# Shaping a nanobody against a Salinibacter HPt domain

The starting design was a 114-residue nanobody that had no well-defined position on its target, an HPt (histidine-containing phosphotransfer) domain-containing protein from Salinibacter ruber. All structures and binding effects described here were computed, not measured.

Target sequence: MSSSDASECSSSLLESIDEAPSLRIDTLRQLARDLDVERLDAPIMQRIVGRFLDNAREAVPALMQAVAEGEWSEAAGVAHRIKGGAAHVGAVALLEAGRAVERGVEDERFDQVRHVAAALPELLARADAQLREAVGPLPE

Starting nanobody: QVQLQESGGGLVQAGGSLRLSCAASGSVSSIDFMGWYRQAPGKQREFVAISIFGGTIYAGSVKGRFTISRDNAKNTVYLQMNSLEPEDTAVYYCNVLDGSRFYWGQGTQVTVSA

This is the structural model for those sequences.
Amino acid sequence: MSSSDASECSSSLLESIDEAPSLRIDTLRQLARDLDVERLDAPIMQRIVGRFLDNAREAVPALMQAVAEGEWSEAAGVAHRIKGGAAHVGAVALLEAGRAVERGVEDERFDQVRHVAAALPELLARADAQLREAVGPLPE
Amino acid sequence: QVQLQESGGGLVQAGGSLRLSCAASGSVSSIDFMGWYRQAPGKQREFVAISIFGGTIYAGSVKGRFTISRDNAKNTVYLQMNSLEPEDTAVYYCNVLDGSRFYWGQGTQVTVSA
Repeated sequence: MSSSDASECSSSLLESIDEAPSLRIDTLRQLARDLDVERLDAPIMQRIVGRFLDNAREAVPALMQAVAEGEWSEAAGVAHRIKGGAAHVGAVALLEAGRAVERGVEDERFDQVRHVAAALPELLARADAQLREAVGPLPE
Repeated sequence: QVQLQESGGGLVQAGGSLRLSCAASGSVSSIDFMGWYRQAPGKQREFVAISIFGGTIYAGSVKGRFTISRDNAKNTVYLQMNSLEPEDTAVYYCNVLDGSRFYWGQGTQVTVSA
């Protein structure tokens, strides 16, 4: 698996994102500890996760539209926001997708950026489900 | 390492106002989360207001009376507290998330007299 995987290190970004753990629960536990909260289903945790998901539901379509219009600087900016938010709640697949968009724009690999952007709705739905399972019902 | 400096606490009569400030300094890279918590004597620390993801979250007990705002250029968060009630008496702490690290301030006392 180690050195023999050199050729597979060039695997598509979509395969890497698809195989990443969807939710790093220890990230949420650390956030709770930092906020002096004993339970993941505490109201503050639910509100933070809810706000992240609300933001991501706005950001994903905005990123996809920027990519479709070739507005690469805007796409990278939105991806940066998704990456930052995902990191705080442990949404690893969204984190990796945001990182991939940023790097793809920087490296002018726009076809890869388009493929990652097209995967974002499913990655968001997956993160949404897993976060709700971890912290319980979200405020509306 | 980030250092937080709160200011603006004090004694005020019920119905009055105070404005708290919290400035982050040191090795600040990127602040994604800034917020205020409070702890009254004998109670658990509770969240008051959070600025995150381009928006704000308020505890129900302070919504409409308190306003969080931030100045990203100064790495400073503010809490405007209006229509203060004795039940708002607490030590108010700011916190920030810079990268993957949470930082807490030392706290500033707010006392609201009847």

Residues are numbered sequentially along each chain, not by an antibody scheme. Each variant was built on the best design so far, called the template, and compared with it.

## 1. S100P

The predicted interaction between the target and the S100P variant benefited, and this became the template. The nanobody now settled into a defined pose, although P100, in CDR3, made no lasting contact with the target. Proline restricts the backbone, so it may have helped indirectly by steadying the loop.

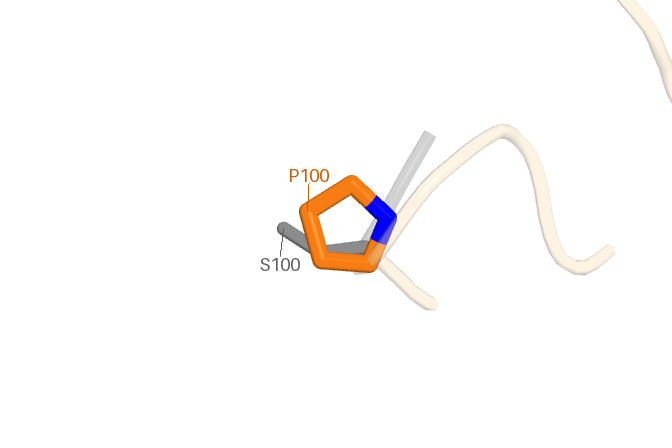
S100P, with the old side chain in gray and the new one in orange; target residues, blue in close-ups, are too distant to appear here. These views use one predicted model apiece and draw its polar contacts as dashes; only those that persist from model to model count as bonds in the text.

## 2. F102H

The computed outcome of F102H for engagement of the target was a large loss. In the template, F102 of CDR3 lay against the target's L31, D34 and L35, while the variant could not be placed reliably. Histidine is smaller and more polar, and probably made a poor partner for the leucines in this arrangement of the interface.

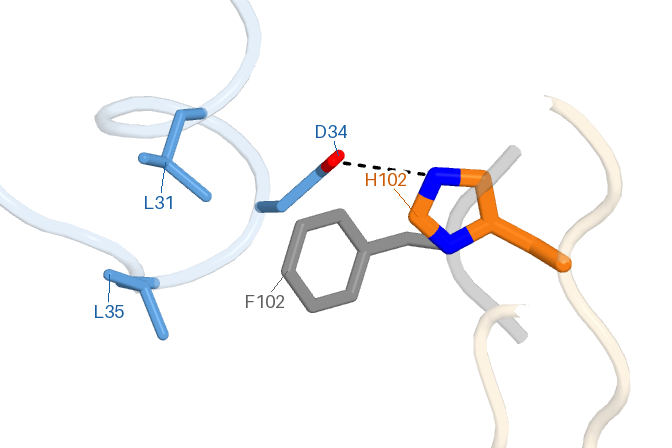
F102H beside target residues L31, D34 and L35.

## 3. I57D

For the I57D variant, we'd expect binding to be on par with the template's. I57 of CDR2 had rested on the target's R47, I48 and R51, whereas aspartate formed a salt bridge with R47. Elsewhere, the nanobody's F33 moved from target L35 to I48, its F47 picked up target R47, and its F53 lost target V89. Gains and losses apparently cancelled, and I57 stayed.

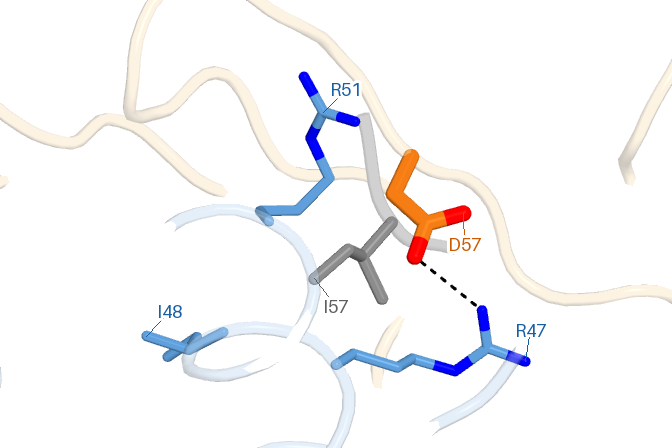
I57D with target residues R47, I48 and R51.

## 4. I50L/F102H

The modelled interaction between the target and the I50L/F102H variant suffered. I50 of CDR2 had touched the target's I44, and F102 its L31, D34 and L35, but the variant had no clear pose and was dropped. The loss was milder than with F102H alone, hinting that leucine offset some of the damage, though no contacts showed how.

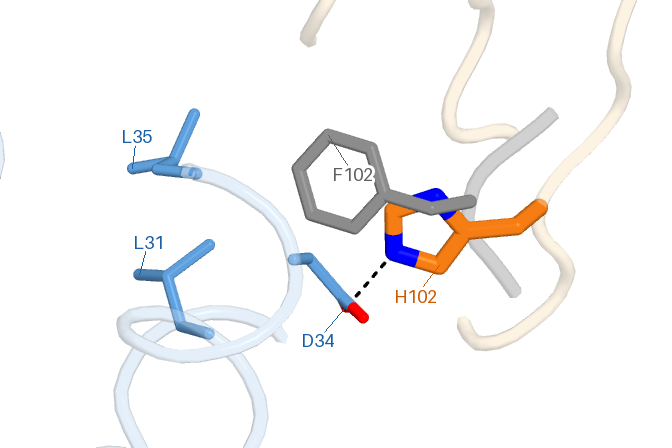
The F102H substitution of this pair, with target residues L31, D34 and L35.

## 5. R101G

R101G brought a loss in predicted engagement. R101 of CDR3 had no persistent partner on the target, yet the pose became uncertain without it, so contacts did not explain the result. Glycine allows the backbone much more freedom and may have loosened the loop.

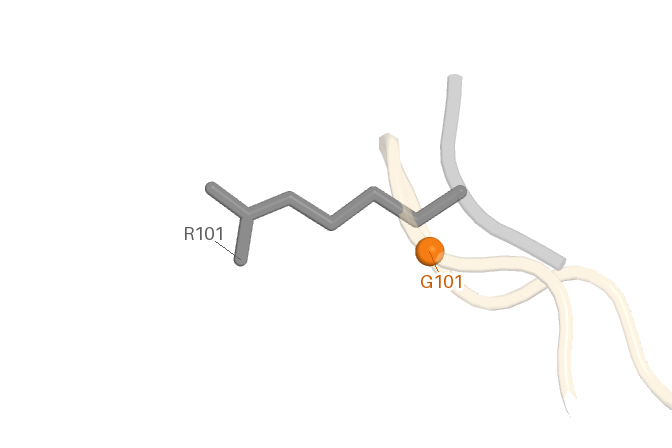
R101G, with no target residue near enough to draw.

## 6. L97Y

For L97Y, we'd expect far weaker binding than the template's. L97 of CDR3 had leaned on the target's H88, and with tyrosine there the nanobody lost its defined position. A longer, rigid ring ending in a hydroxyl was plausibly too much for the space that leucine filled.

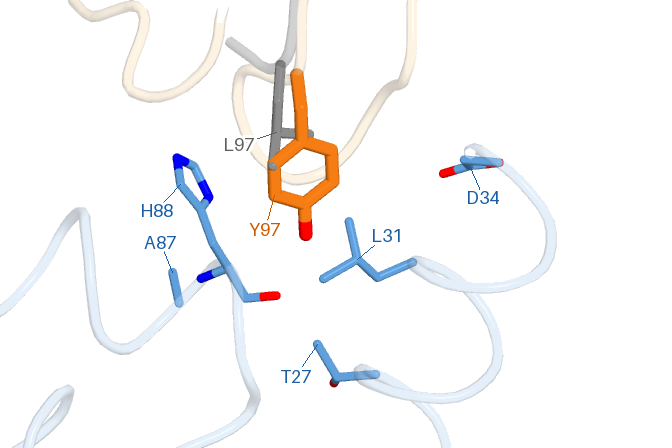
L97Y laid onto the template's pose, near target residues L31, D34 and H88.

## 7. G55Q

The predicted interaction with the G55Q variant suffered badly. G55 of CDR2 had only grazed the target's R51, but glutamine left no dependable pose. The new side chain may have crowded the target helix, or the loop may have needed a backbone shape that glycine adopts most easily.

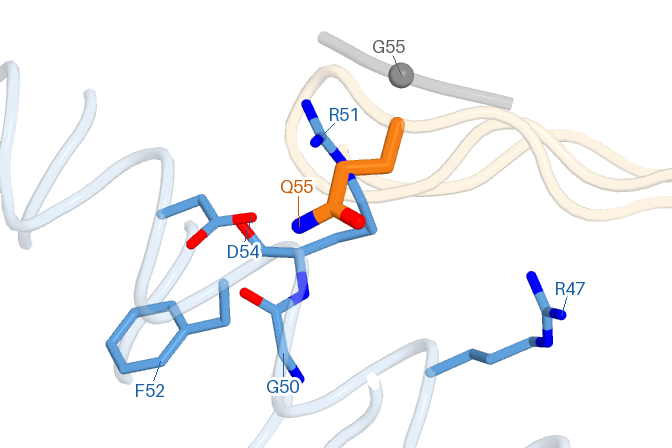
G55Q overlaid on the template's pose, with target residues including R47, G50 and R51.

## 8. F53D/G55L

The modelled outcome of F53D/G55L was a large loss. F53 of CDR2 had nestled among the target's I48, R51, F52, N55, G85, H88 and V89, with G55 brushing R51. The variant found no settled position. Placing a charge in that largely nonpolar pocket could have been responsible, as could adding bulk in place of glycine.

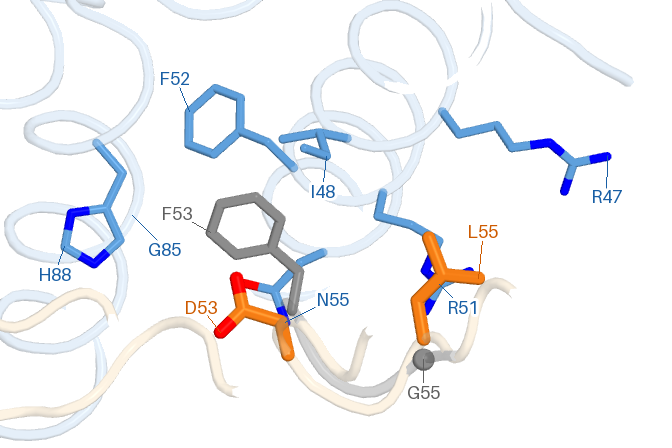
F53D/G55L laid onto the template's pose, around target residues I48, R51, F52 and H88.

## 9. F33Y/F53H

We'd expect F33Y/F53H to bind much more weakly than the template. F33 of CDR1 had rested on the target's L35, and F53 had filled the pocket around I48, F52 and V89. Both substitutions kept a ring but added polarity, and the pose became unreliable. Burying polar groups without partners may have been costly, though neither change was tested alone.

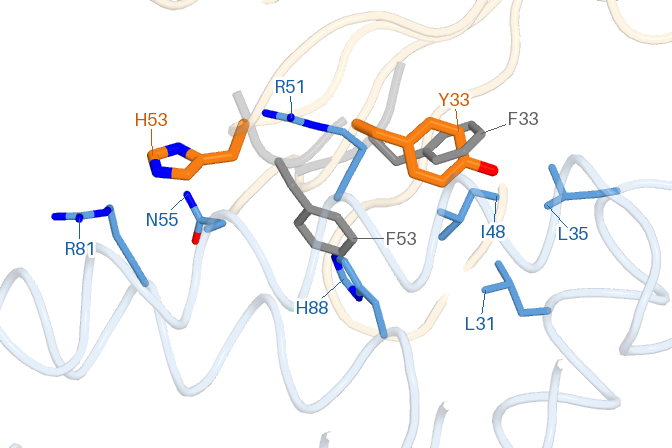
F33Y/F53H on the template's pose, with target residues including L35, I48, R51 and H88.

## 10. N95D

The computed interaction with the N95D variant suffered heavily. N95 of CDR3 had made only glancing contact with the target's L35, yet the variant could not be positioned with confidence. Aspartate has nearly the same shape as asparagine, which points to charge as the cause, perhaps because the target's acidic D34 and D36 flank L35.

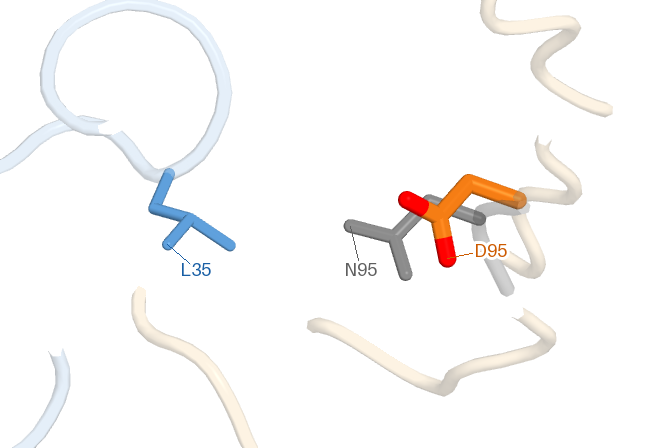
N95D next to target residue L35.

## 11. F53V

For predicted engagement, the outcome of F53V was a large loss, and no clear pose remained. Valine is hydrophobic but short and branched, and probably could not span the pocket from the target's I48 and F52 to its H88 and V89 as phenylalanine had. Nonpolar character alone seemed insufficient here.

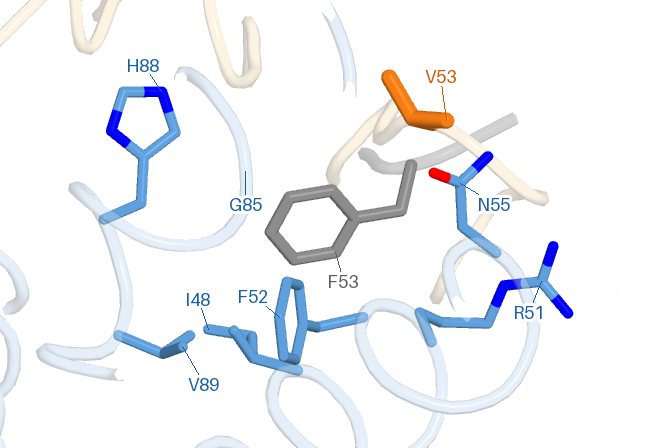
F53V overlaid on the template's pose, among target residues including I48, F52, H88 and V89.

## 12. S30D

For S30D, we'd expect binding about level with the template's. S30 of CDR1 had no regular contact with the target, while aspartate made a hydrogen bond to the target's H80. A bond at the rim of an interface competes with water, which may be why it added little. The substitution was not kept.

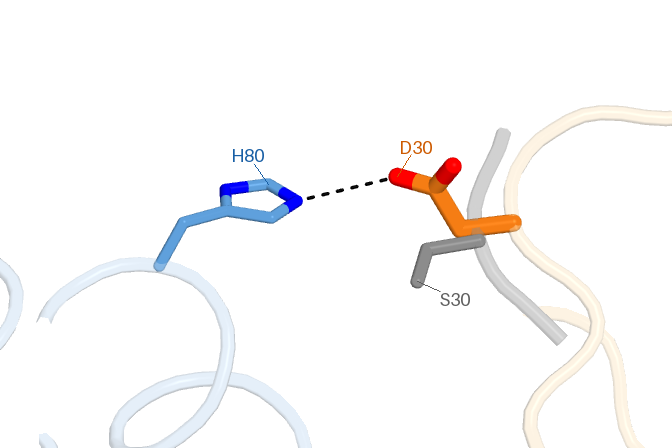
S30D with target residue H80.

## 13. D32E

The modelled interaction with the D32E variant was essentially unaffected. D32 of CDR1 had both touched and hydrogen-bonded to the target's H88. The longer glutamate kept the contact but not the bond, and the nanobody's F53 lost touch with target N55. Neither lost interaction appeared critical, and the template retained D32.

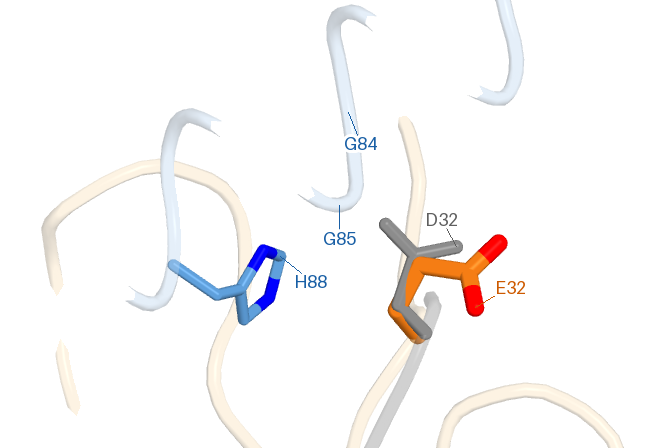
D32E beside target residues G84, G85 and H88.

## 14. I50Y

I50Y produced a large loss in computed engagement. I50 had made a hydrophobic contact with the target's I44, and tyrosine left the nanobody without a definite placement. Its bulky, polar-tipped ring probably did not fit a space suited to an aliphatic side chain.

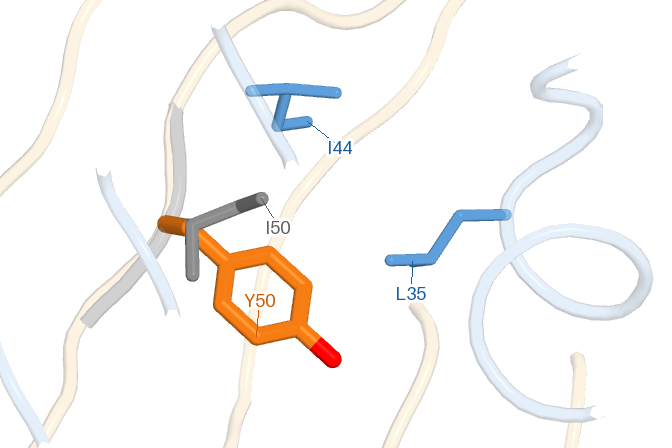
I50Y laid onto the template's pose, with target residues L35 and I44.

## 15. F33I/I50L

For F33I/I50L, we'd expect binding far stronger than the template's, and this variant replaced it. Where F33 had touched the target's L35, I33 lay against H88, and where I50 had touched the target's I44, L50 lay against I48. The nanobody's framework residue Y37 also gained contact with target D36, while its F53 lost target N55.

Both new side chains thus met residues lining the pocket that held F53, suggesting a snugger hydrophobic core. Neither substitution was tried alone, so the credit belongs to the pair.

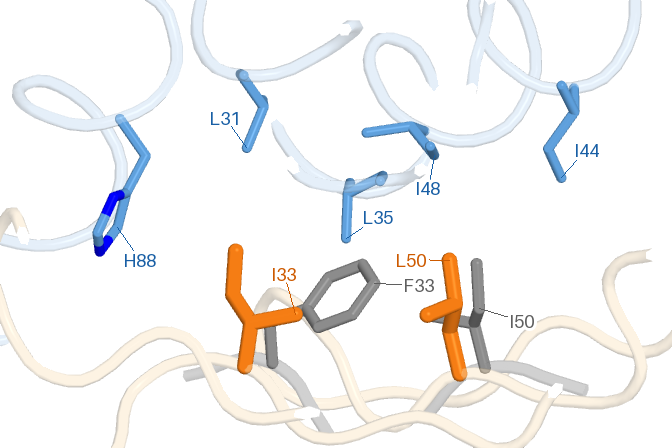
F33I/I50L with target residues L31, L35, I44, I48 and H88.

## 16. F53T/I57D

The predicted interaction with the F53T/I57D variant suffered severely, with no trustworthy pose. In the new template, F53 filled its pocket and made a backbone hydrogen bond to the target's R51, while I57 rested on target R47 and I48. I57D had been neutral earlier, so the small, polar threonine was the likelier culprit, although that comparison came from a different template.

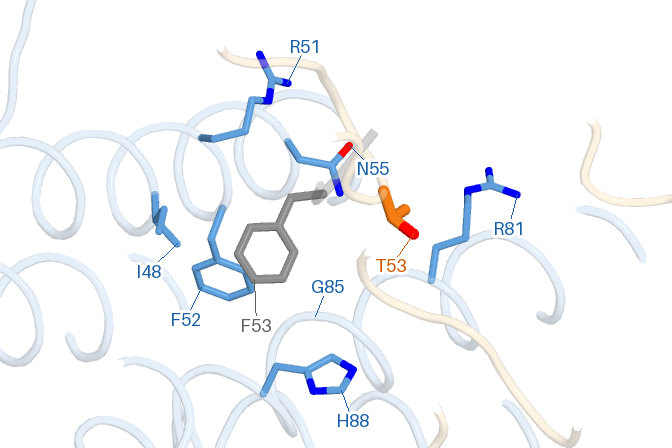
The F53T substitution on the template's pose, near target residues I48, R51, F52 and H88.

## 17. F53D

The computed outcome of F53D alone was a large loss. The phenyl ring had been enclosed by the target's I48, R51, F52, G85, H88 and V89, and with aspartate no defined pose survived. Any attraction to R51 apparently could not repay the cost of emptying the pocket and burying a charge.

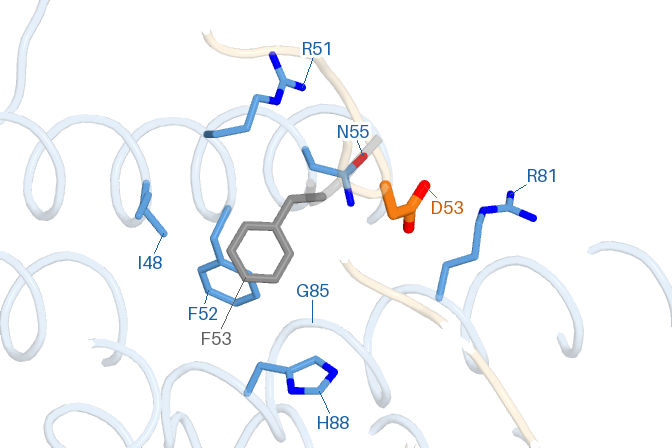
F53D overlaid on the template's pose, with target residues including I48, R51, F52 and H88.

## 18. F102H

For F102H on the current template, we'd expect stronger binding, and the substitution was kept. By this point F102 touched only the target's D34, no longer L31 or L35. Histidine preserved that contact and added a hydrogen bond to the D34 backbone, and the nanobody's L97 also reached D34.

The same substitution had been very costly in variant 2. A plausible reading is that F33I/I50L had shifted position 102 away from the leucines, into a setting where a polar ring had little to lose and a hydrogen bond to gain.

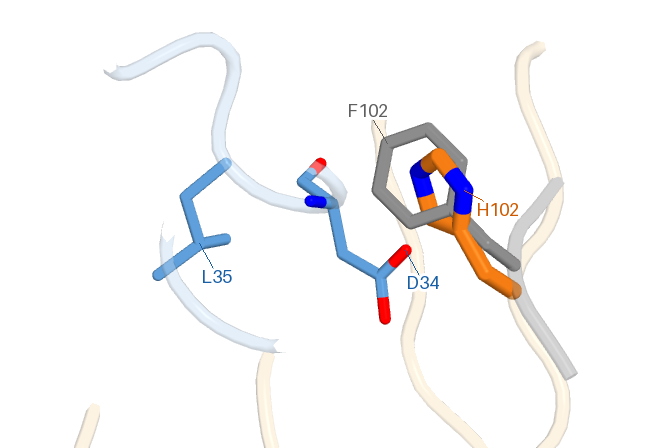
F102H beside target residues D34 and L35.

## The resulting design

The best design was variant 18, carrying F33I/I50L/S100P/F102H. It was predicted to bind far better than the starting nanobody, with a confidently modelled interface.

Final sequence: QVQLQESGGGLVQAGGSLRLSCAASGSVSSIDIMGWYRQAPGKQREFVALSIFGGTIYAGSVKGRFTISRDNAKNTVYLQMNSLEPEDTAVYYCNVLDGPRHYWGQGTQVTVSA

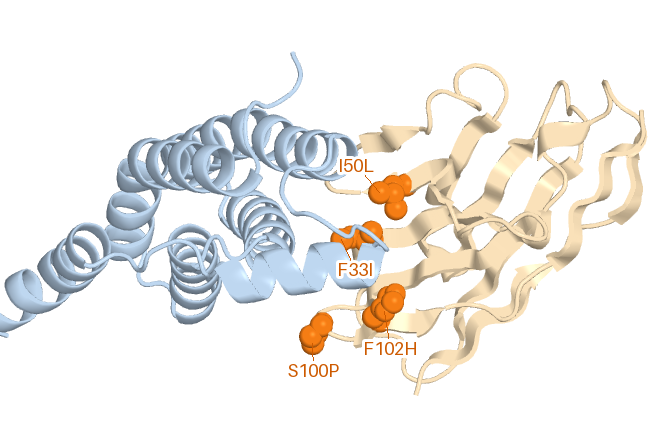
The whole final complex, with the target in pale blue, the nanobody in pale orange and side chains that differ from the start as orange spheres.

## What this target wants from a binder

Above all, the predictions favored phenylalanine at nanobody position 53, in the pocket formed by the target's I48, R51, F52, G85, H88 and V89. Every variant that replaced it fared far worse. Around it they favored medium-sized aliphatic side chains: I33 and L97 against target H88, and L50 and I52 against target I48.

At the target's D34 to D36 stretch, the preferred design used polar partners. Its N95 and H102 hydrogen-bonded to the backbone of D34 and its Y37 to that of L35, while framework R45 formed a salt bridge with D36 and W104 lay against it. Histidine at 102 was favored only once F33I/I50L was in place. For loop shape, the models preferred G55, P100 and R101, whereas positions 30, 32 and 57 accepted acidic substitutions without gain.

The predictions argued against small or polar residues at 53, tyrosine at 50 or 97, larger side chains at 55, a negative charge at 95 and glycine at 101.